The target is a RING-type E3 ubiquitin transferase from Brassica, possibly just one domain of it. The binding site combines a loop, a nearby pair of proline and isoleucine residues, and parts of the surrounding helices.

Target sequence: MYRFFFQVPDYLCCNITLEIFRDPVISPSGVTCERAAILEHINKVGKFDPITREKLDPSKLVPNLAIKEAVAAYLERHVWAYKVGS

The binder is a 123-residue nanobody, with this starting sequence: QVQLVESGGGLVQAGGSLRLSCTASGRTISDFNTAWFRQAPGKERDRVSAIAALFGSTWYHDSVKGRFTISRDNAKNTVYLQMNSLKPEDTAVYYCAAGRIGSRVSESGLDYWGQGTQVTVSS

Structure prediction before any mutation:
């Protein structure tokens, strides 16, 4: 069993899932969400950004590599934090 | 503008249960990410639990997992924190906070705060 001394910083967590990012994507409006969460939203309610409510073409979602790299660096410094998005 | 009012705090013996309520007025609570924070004297304010606006995803601090349950009743415009198996270490003022979906679910990112409700767990 692994122990952690802290919460994951909020800027590394998705505001929809409340878990650490695994596959962060940027919408055309500049908002970053977990890919699986925004795709589930689209399947349930239609092609609209869940935060801005603007029309959203899912093919326009692009990886947020800066956040992905920040998460990777964070997890490397906390070698026991292998549970992502708990 | 949204206003949040907490209720349900009180004195309870260790092992007991309380249910906290956070009732919103002015806006619909389901439009917001909502979180419970707690602060004991001389300590920092810590996030205890959160419920996301979209899909109702929940988060729990490790110290309360399995004991506390956050839920939302949209008809009553209320978020609940069911606290079971209470310990003296749970003694604190509990605050409800809410923020728009785009804001961070943290003390610095949540814009709307209730006045707090005292929970005291006696040994």
């Amino acid at each position: 069993m692994y122990r952690f001394f802290f919460q994951v910083p909020d800027y590394l967590c998705c505001n929809i899932t409340l878990e650490i990012f695994r596959d962060p994507v940027i919408s055309p409006s500049g908002v970053t969400c977990e890919r699986a969460a925004i795709l589930e939203h689209i399947n349930k309610v239609g092609k609209f950004d869940p935060i801005t409510r603007e029309k959203l073409d899912p093919s326009k979602l692009v990886p947020n590599l800066a956040i992905k790299e920040a998460v990777a660096a964070y997890l490397e410094r906390h070698v026991w934090a292998y549970k992502v998005g708990s | 503008q949204v206003q949040l009012v907490e209720s349900g705090g009180g004195l309870v013996q260790a092992g007991g249960s309380l249910r906290l309520s956070c009732t919103a007025s002015g806006r619909t609570i389901s439009d917001f990410n909502t979180a419970w924070f707690r602060q004991a004297p001389g300590k920092e304010r810590d996030r205890v639990s959160a419920i996301a606006a979209l899909f109702g995803s929940t988060w729990y601090h490790d110290s309360v997992k399995g004991r506390f349950t956050i839920s939302r009743d949209n008809a009553k415009n209320t978020v609940y924190l069911q606290m079971n198996s209470l310990k003296p270490e749970d003694t604190a003022v509990y605050y409800c906070a809410a923020g728009r979906i785009g804001s961070r679910v943290s003390e610095s990112g949540l814009d709307y705060w209730g006045q707090g409700t005292q929970v005291t767990v006696s040994s």

Residues are numbered sequentially along each chain, not by an antibody scheme. The nanobody's CDR2 loop meets the target's I16, T17 and L18 and a helix carrying E40, H41 and K44. CDR3 reaches the target's D10, Y11, N15 and I51, and CDR1 also touches N15.

All structures and binding outcomes here are computational estimates, and none has been measured. Each design makes one substitution in the current lead, the best binder so far.

## Design 1: F55R

Put simply, F55R is predicted to make this binder stick far less tightly. In CDR2, F55 rests against the target's I16, E40, H41 and K44. Arginine might seem a partner for E40, but it also brings positive charge toward K44 and the nonpolar I16. The variant has no reliable modelled pose, so that explanation is tentative.

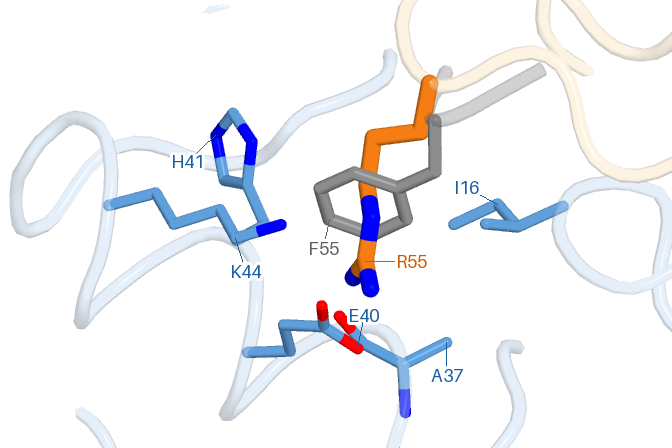
F55R, laid onto the earlier design's pose, with the old side chain gray, the new one orange and target residues I16, A37, E40, H41 and K44 blue. Only one of the repeated predictions is pictured each time, with dashes for its possible hydrogen bonds; the discussion ignores those that don't recur across predictions.

## Design 2: I101L

The binder bearing I101L is expected to stick about as well as the current lead. Both side chains at this CDR3 position pack against the target's I51, and the leucine variant adds a backbone hydrogen bond to N15. The two similar hydrocarbons seem interchangeable, and the lead stays.

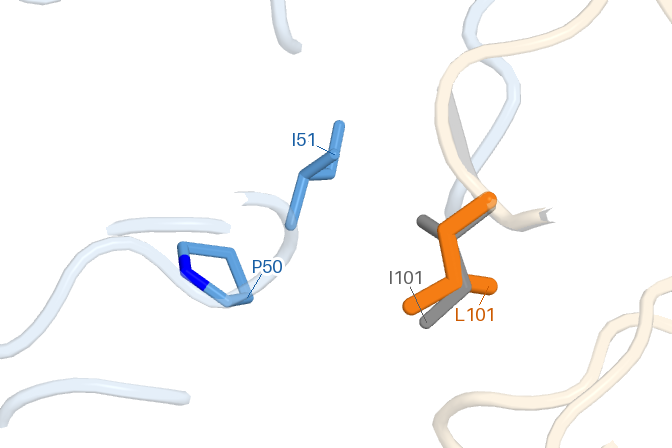
I101L beside the target's P50 and I51.

## Design 3: S106I

Carrying S106I, the modelled complex appears about as stable as the current lead. In CDR3, S106 touches and hydrogen-bonds to the target's D10. Isoleucine keeps only the packing, while the binder's R47 gains a salt bridge to D10, which may offset the loss. Serine is retained.

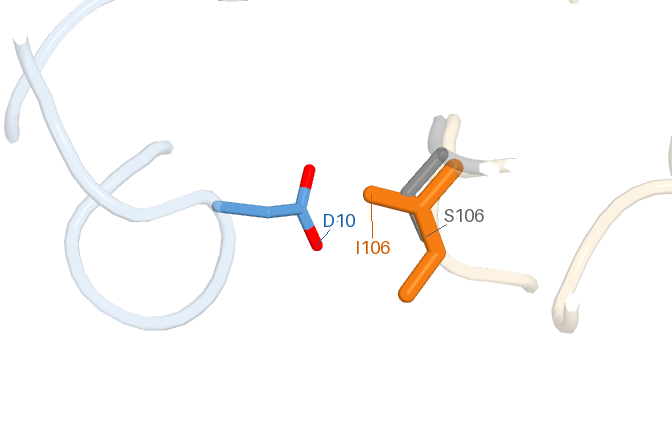
S106I next to the target's D10.

## Design 4: F55L

Built from the current lead, the F55L variant is predicted to be the stronger binder. Leucine keeps the target's I16 and E40, gives up H41 and K44, and picks up A37. Elsewhere, the binder's A52 gains contact with I16 while its W59 leaves the target's Q7. A compact nonpolar side chain may settle against this helix better than a ring does. F55L is carried forward.

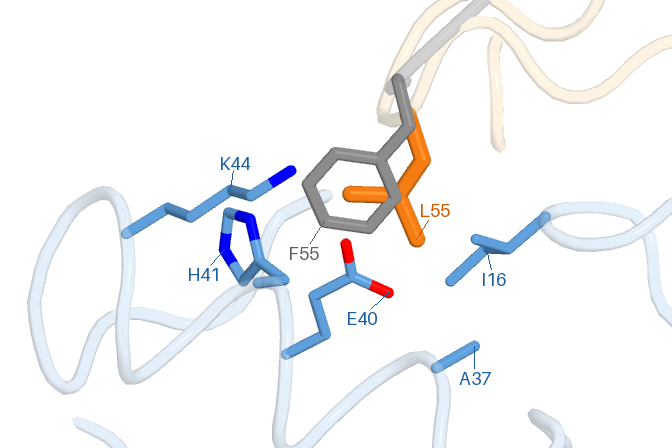
F55L among the target's I16, A37, E40, H41 and K44.

## Design 5: A50Y

With A50Y, engagement with the target is predicted to fade sharply. A50 in CDR2 only grazes the target's L18, which might suggest a gap to fill. Yet the tyrosine variant finds no dependable pose, perhaps because its ring crowds L18 or neighboring binder residues.

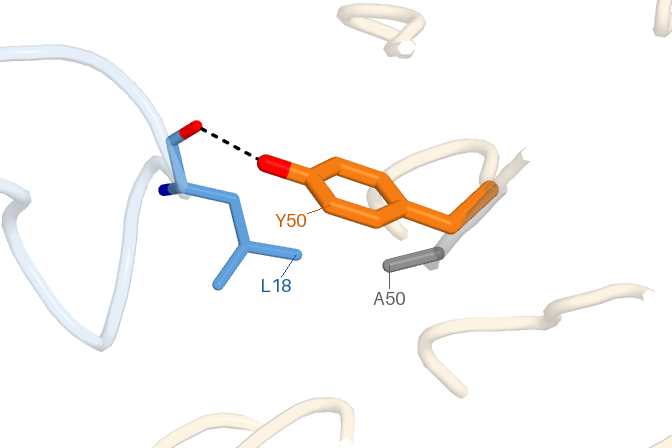
A50Y near the target's L18.

## Design 6: A52L

A52L makes the predicted binding much weaker. The methyl group of A52, in CDR2, already lies against the target's I16 and L18. Leucine suits those neighbors chemically but probably needs more room than they leave, and the complex can no longer be modelled with confidence.

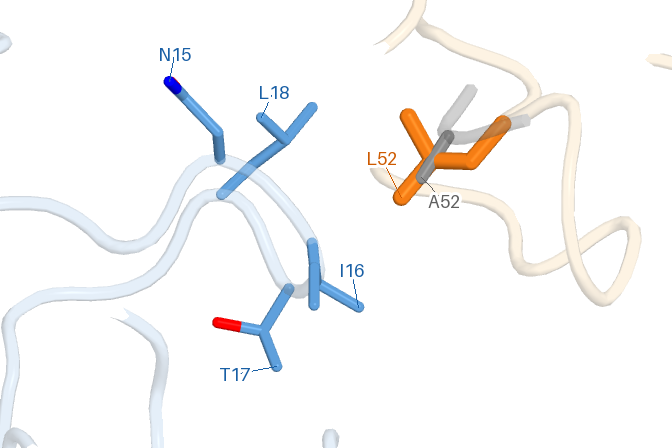
A52L alongside the target's N15, I16, T17 and L18.

## Design 7: L54F

The binder bearing L54F is expected to stick less well than the current lead. In CDR2, L54 nestles among the target's I16, H41 and P50. Phenylalanine leaves them for R53, and the binder's neighboring L55 loses I16 and A37. The ring seems a poor fit for the hollow that leucine fills.

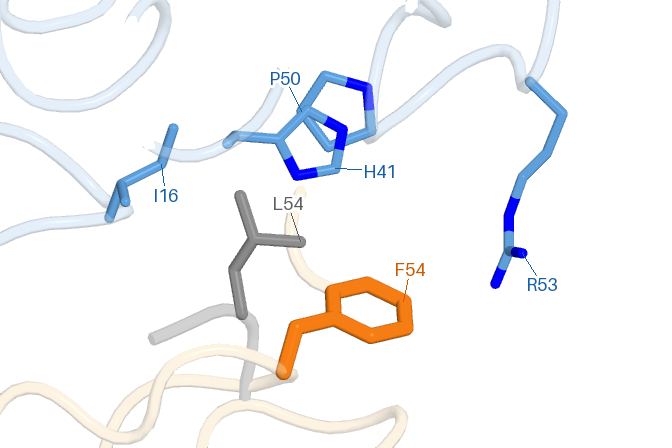
L54F with the target's I16, H41, P50 and R53.

## Design 8: S106L

Carrying S106L, the modelled complex appears less stable than the current lead. Leucine touches the target's D10 but cannot make serine's hydrogen bond. The binder's N33 also loses its bond to the target's N15 backbone, and A52 slips off I16. Unlike with isoleucine earlier, no new salt bridge appears to compensate.

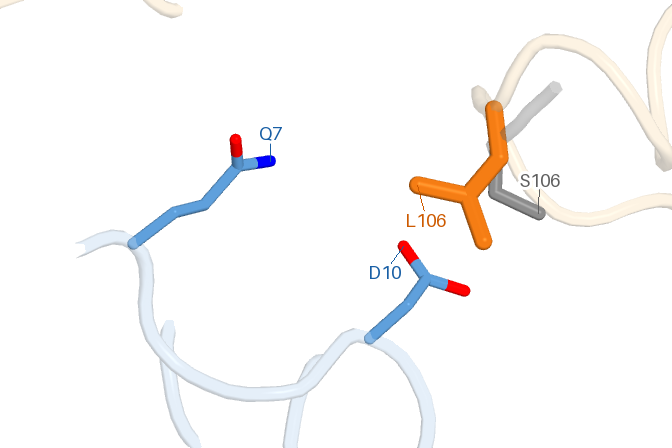
S106L near the target's Q7 and D10.

## Design 9: S57E

Made from the current lead, the S57E variant is the weaker binder by prediction. Glutamate preserves this CDR2 position's contact with the target's T17, but puts a negative charge close to the target's E40. Repulsion between the acids is the likely cost.

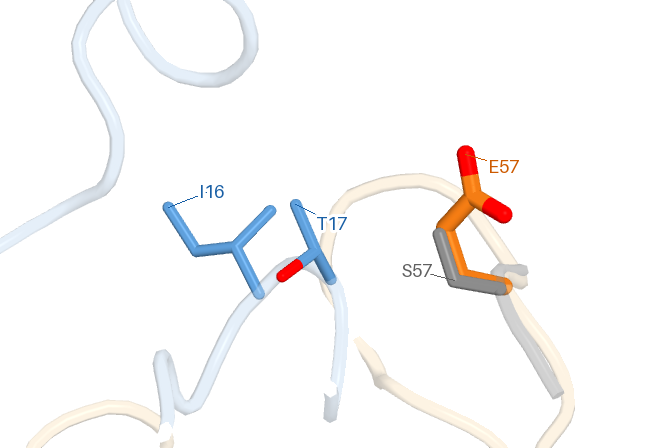
S57E beside the target's I16 and T17.

## Design 10: N33D

The N33D variant's computed engagement with the target weakens. N33 in CDR1 hydrogen-bonds to the backbone of the target's N15, whereas aspartate, similar in shape but lacking the amide's donor group, hardly reaches it. The binder's A52 also loses I16, and its R104 loses a salt bridge to D10. The amide may help hold the wider interface in register.

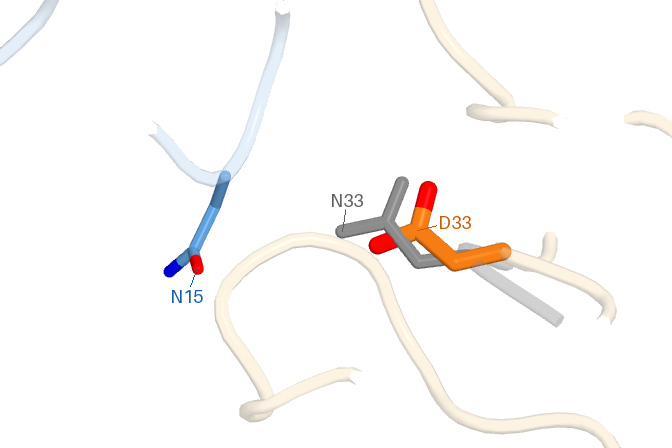
N33D next to the target's N15.

## Design 11: T58I

Put simply, T58I leaves predicted binding about where it was. T58 in CDR2 merely brushes the target's L18 and E19, and isoleucine makes no lasting contact. The binder's A52 loses I16 without evident penalty. This position seems peripheral, and threonine stays.

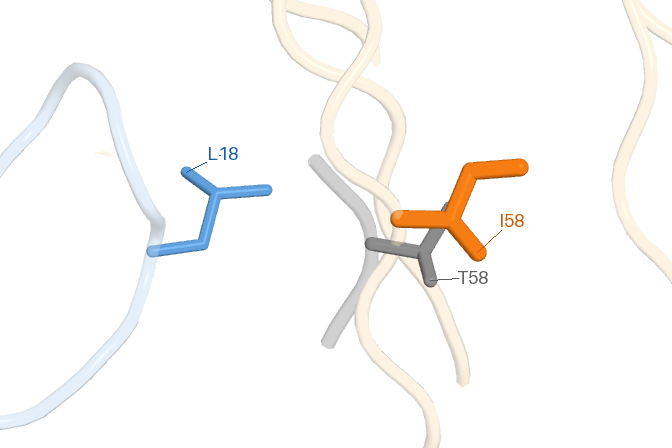
T58I near the target's L18.

## Design 12: S106R

The binder bearing S106R is predicted to stick less well than the current lead. Arginine replaces serine's hydrogen bond to the target's D10 with a salt bridge, and the binder's W59 regains Q7. However, its A52 and V105 lose their packing on I16 and L18. Accommodating the long side chain may cost more than the charge pair returns.

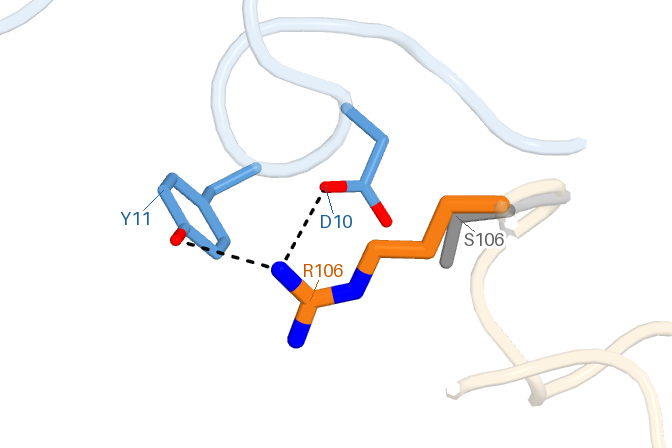
S106R with the target's D10 and Y11.

## Design 13: S57L

Carrying S57L, the modelled complex appears roughly as stable as the current lead, which remains in place. Leucine lies against the target's T17 as serine does, though the binder's L55 loses A37. That tolerance suggests glutamate's problem here is charge rather than size.

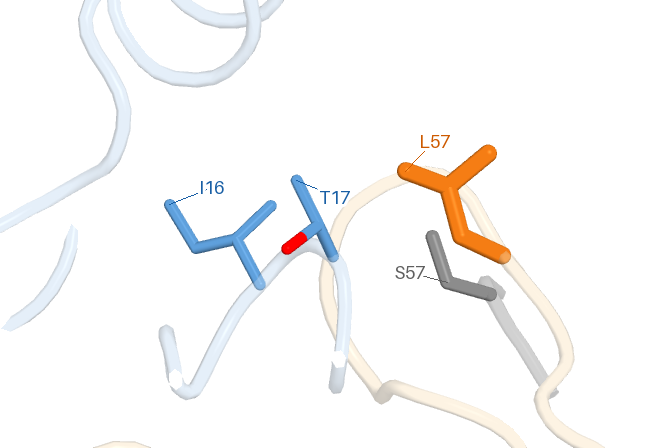
S57L beside the target's I16 and T17.

## Design 14: G102E

Built from the current lead, the G102E variant is expected to bind more strongly. G102 in CDR3 scarcely meets the target's N15 and I51. Glutamate packs against I51, and its backbone hydrogen-bonds to N15. No salt bridge appears, so the gain may come from the side chain's carbon stem and a less floppy loop. G102E joins F55L in the lead.

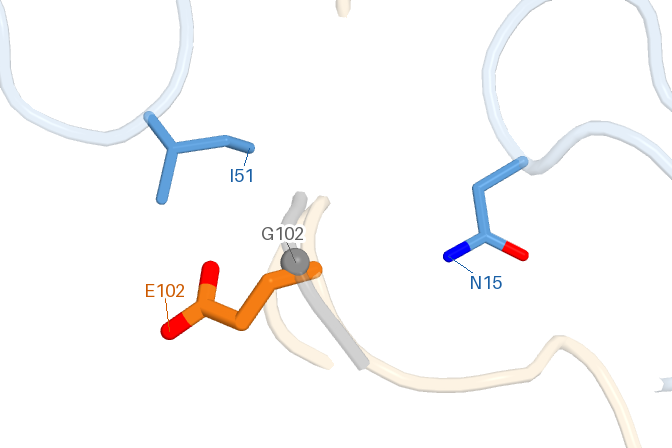
G102E with the target's N15 and I51.

## Design 15: S108G

With S108G, predicted engagement remains about steady. S108 in CDR3 has only a glancing contact with the target's D10, and glycine has no consistent contact at all. The hydroxyl apparently contributes little, and the lead is unchanged.

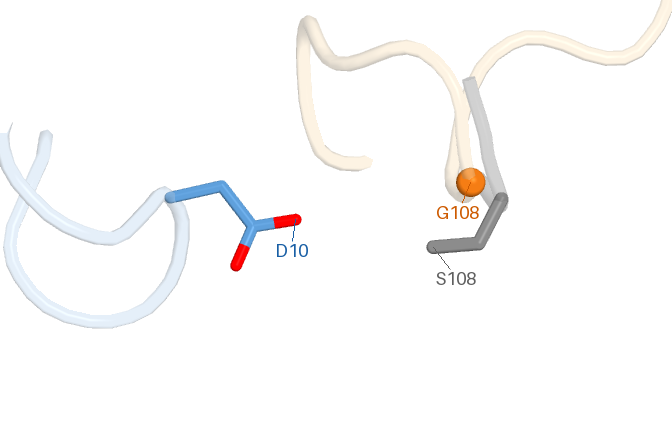
S108G near the target's D10.

## Design 16: I101L

Tried on the updated lead, I101L makes little difference to predicted binding. Here isoleucine already has the backbone hydrogen bond to the target's N15. Leucine keeps it but loses the packing against I51, a contact that may be dispensable with the binder's E102 next door. Isoleucine stays.

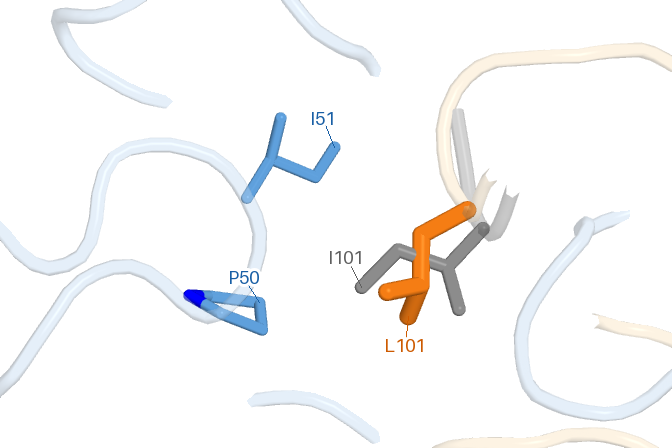
I101L, in the updated lead, beside the target's P50 and I51.

## Design 17: I101W

The binder bearing I101W is expected to stick about as well as the current lead. Tryptophan keeps the backbone bond to the target's N15 and spreads beyond I51 onto the target's I16, V31, C33 and P50. The contacts do not explain why this broader footprint brings no gain, and it is not adopted.

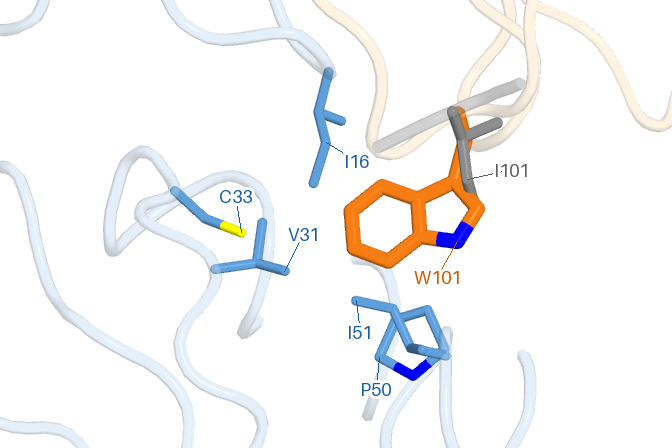
I101W among the target's I16, V31, C33, P50 and I51.

## Design 18: S103R

Carrying S103R, the modelled complex appears about as stable as the current lead. This CDR3 residue hydrogen-bonds to the target's N15 through its own backbone, which arginine does equally well. The longer side chain finds no new partner, and serine is kept.

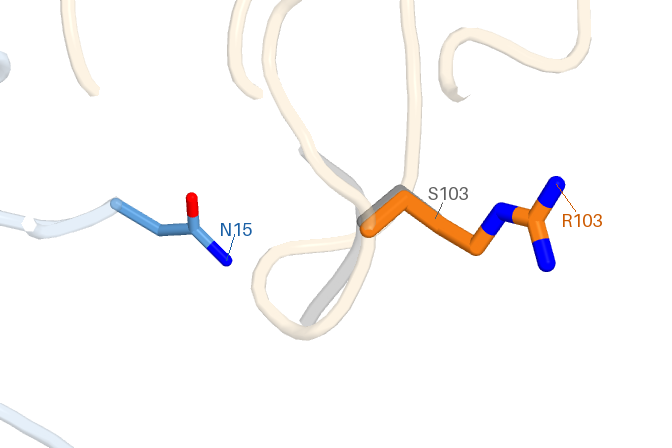
S103R next to the target's N15.

## Design 19: A52G

Made from the current lead, the A52G variant is predicted to be the stronger binder. Alanine packs against the target's I16 and L18, while glycine just skims L18, so lost contacts alone cannot explain the gain. Given leucine's poor showing here, space may be tight enough that removing even a methyl group, or freeing the backbone, helps CDR2 settle. A52G is carried forward.

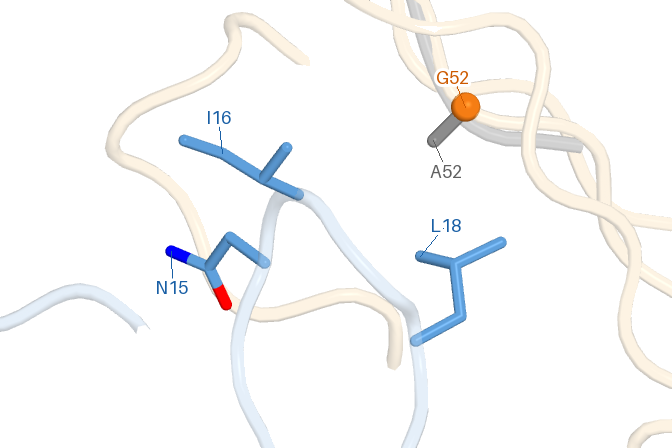
A52G alongside the target's N15, I16 and L18.

## The overall best and its lessons

The best design combines A52G, F55L and G102E. Its predicted binding is far better than the starting nanobody's, though the modelled interface is only moderately confident.

Final sequence: QVQLVESGGGLVQAGGSLRLSCTASGRTISDFNTAWFRQAPGKERDRVSAIGALLGSTWYHDSVKGRFTISRDNAKNTVYLQMNSLKPEDTAVYYCAAGRIESRVSESGLDYWGQGTQVTVSS

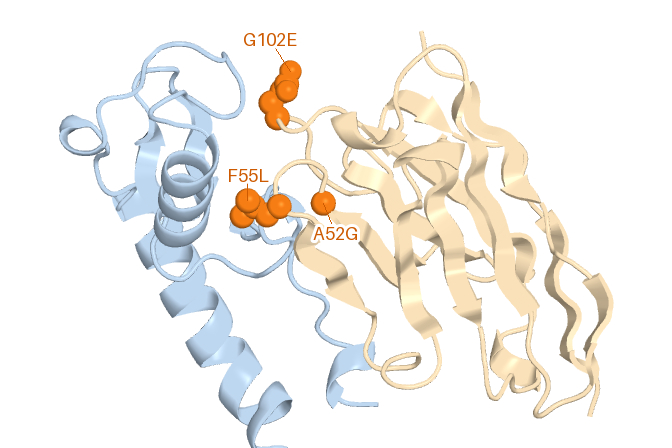
The whole final complex, with the target pale blue, the binder pale orange and the side chains that differ from the start as orange spheres.

The predictions favor compact nonpolar packing around the target's I16. The binder's L54 covers I16, H41 and P50, and L55 covers I16, A37 and E40. Leucine beats phenylalanine at both positions, and arginine fares very badly at 55. Nearby, positions 50 and 52 are best kept small, with alanine and glycine respectively. The binder's W59 and V105 supply nonpolar cover for the target's L18, while S57 touches T17 and hydrogen-bonds to the I16 backbone.

The target's N15 is the polar hub. The binder's N33 bonds to its backbone, where the amide is preferred to an acid, and the backbones of binder residues 101 to 103 also bond to N15. Side chains can vary at 101 and 103, while at 102 glutamate, resting on the target's I51, improves on glycine. At the target's D10, the models favor keeping the salt bridge from R104 and the small hydrogen-bonding S106, which no larger replacement improves on.

What the predictions discourage is bulk near the target's I16 and L18 at positions 50 and 52, rings at 54 and 55, and acids at 33 and 57. On this surface, a comfortable fit appears to matter more than added contact.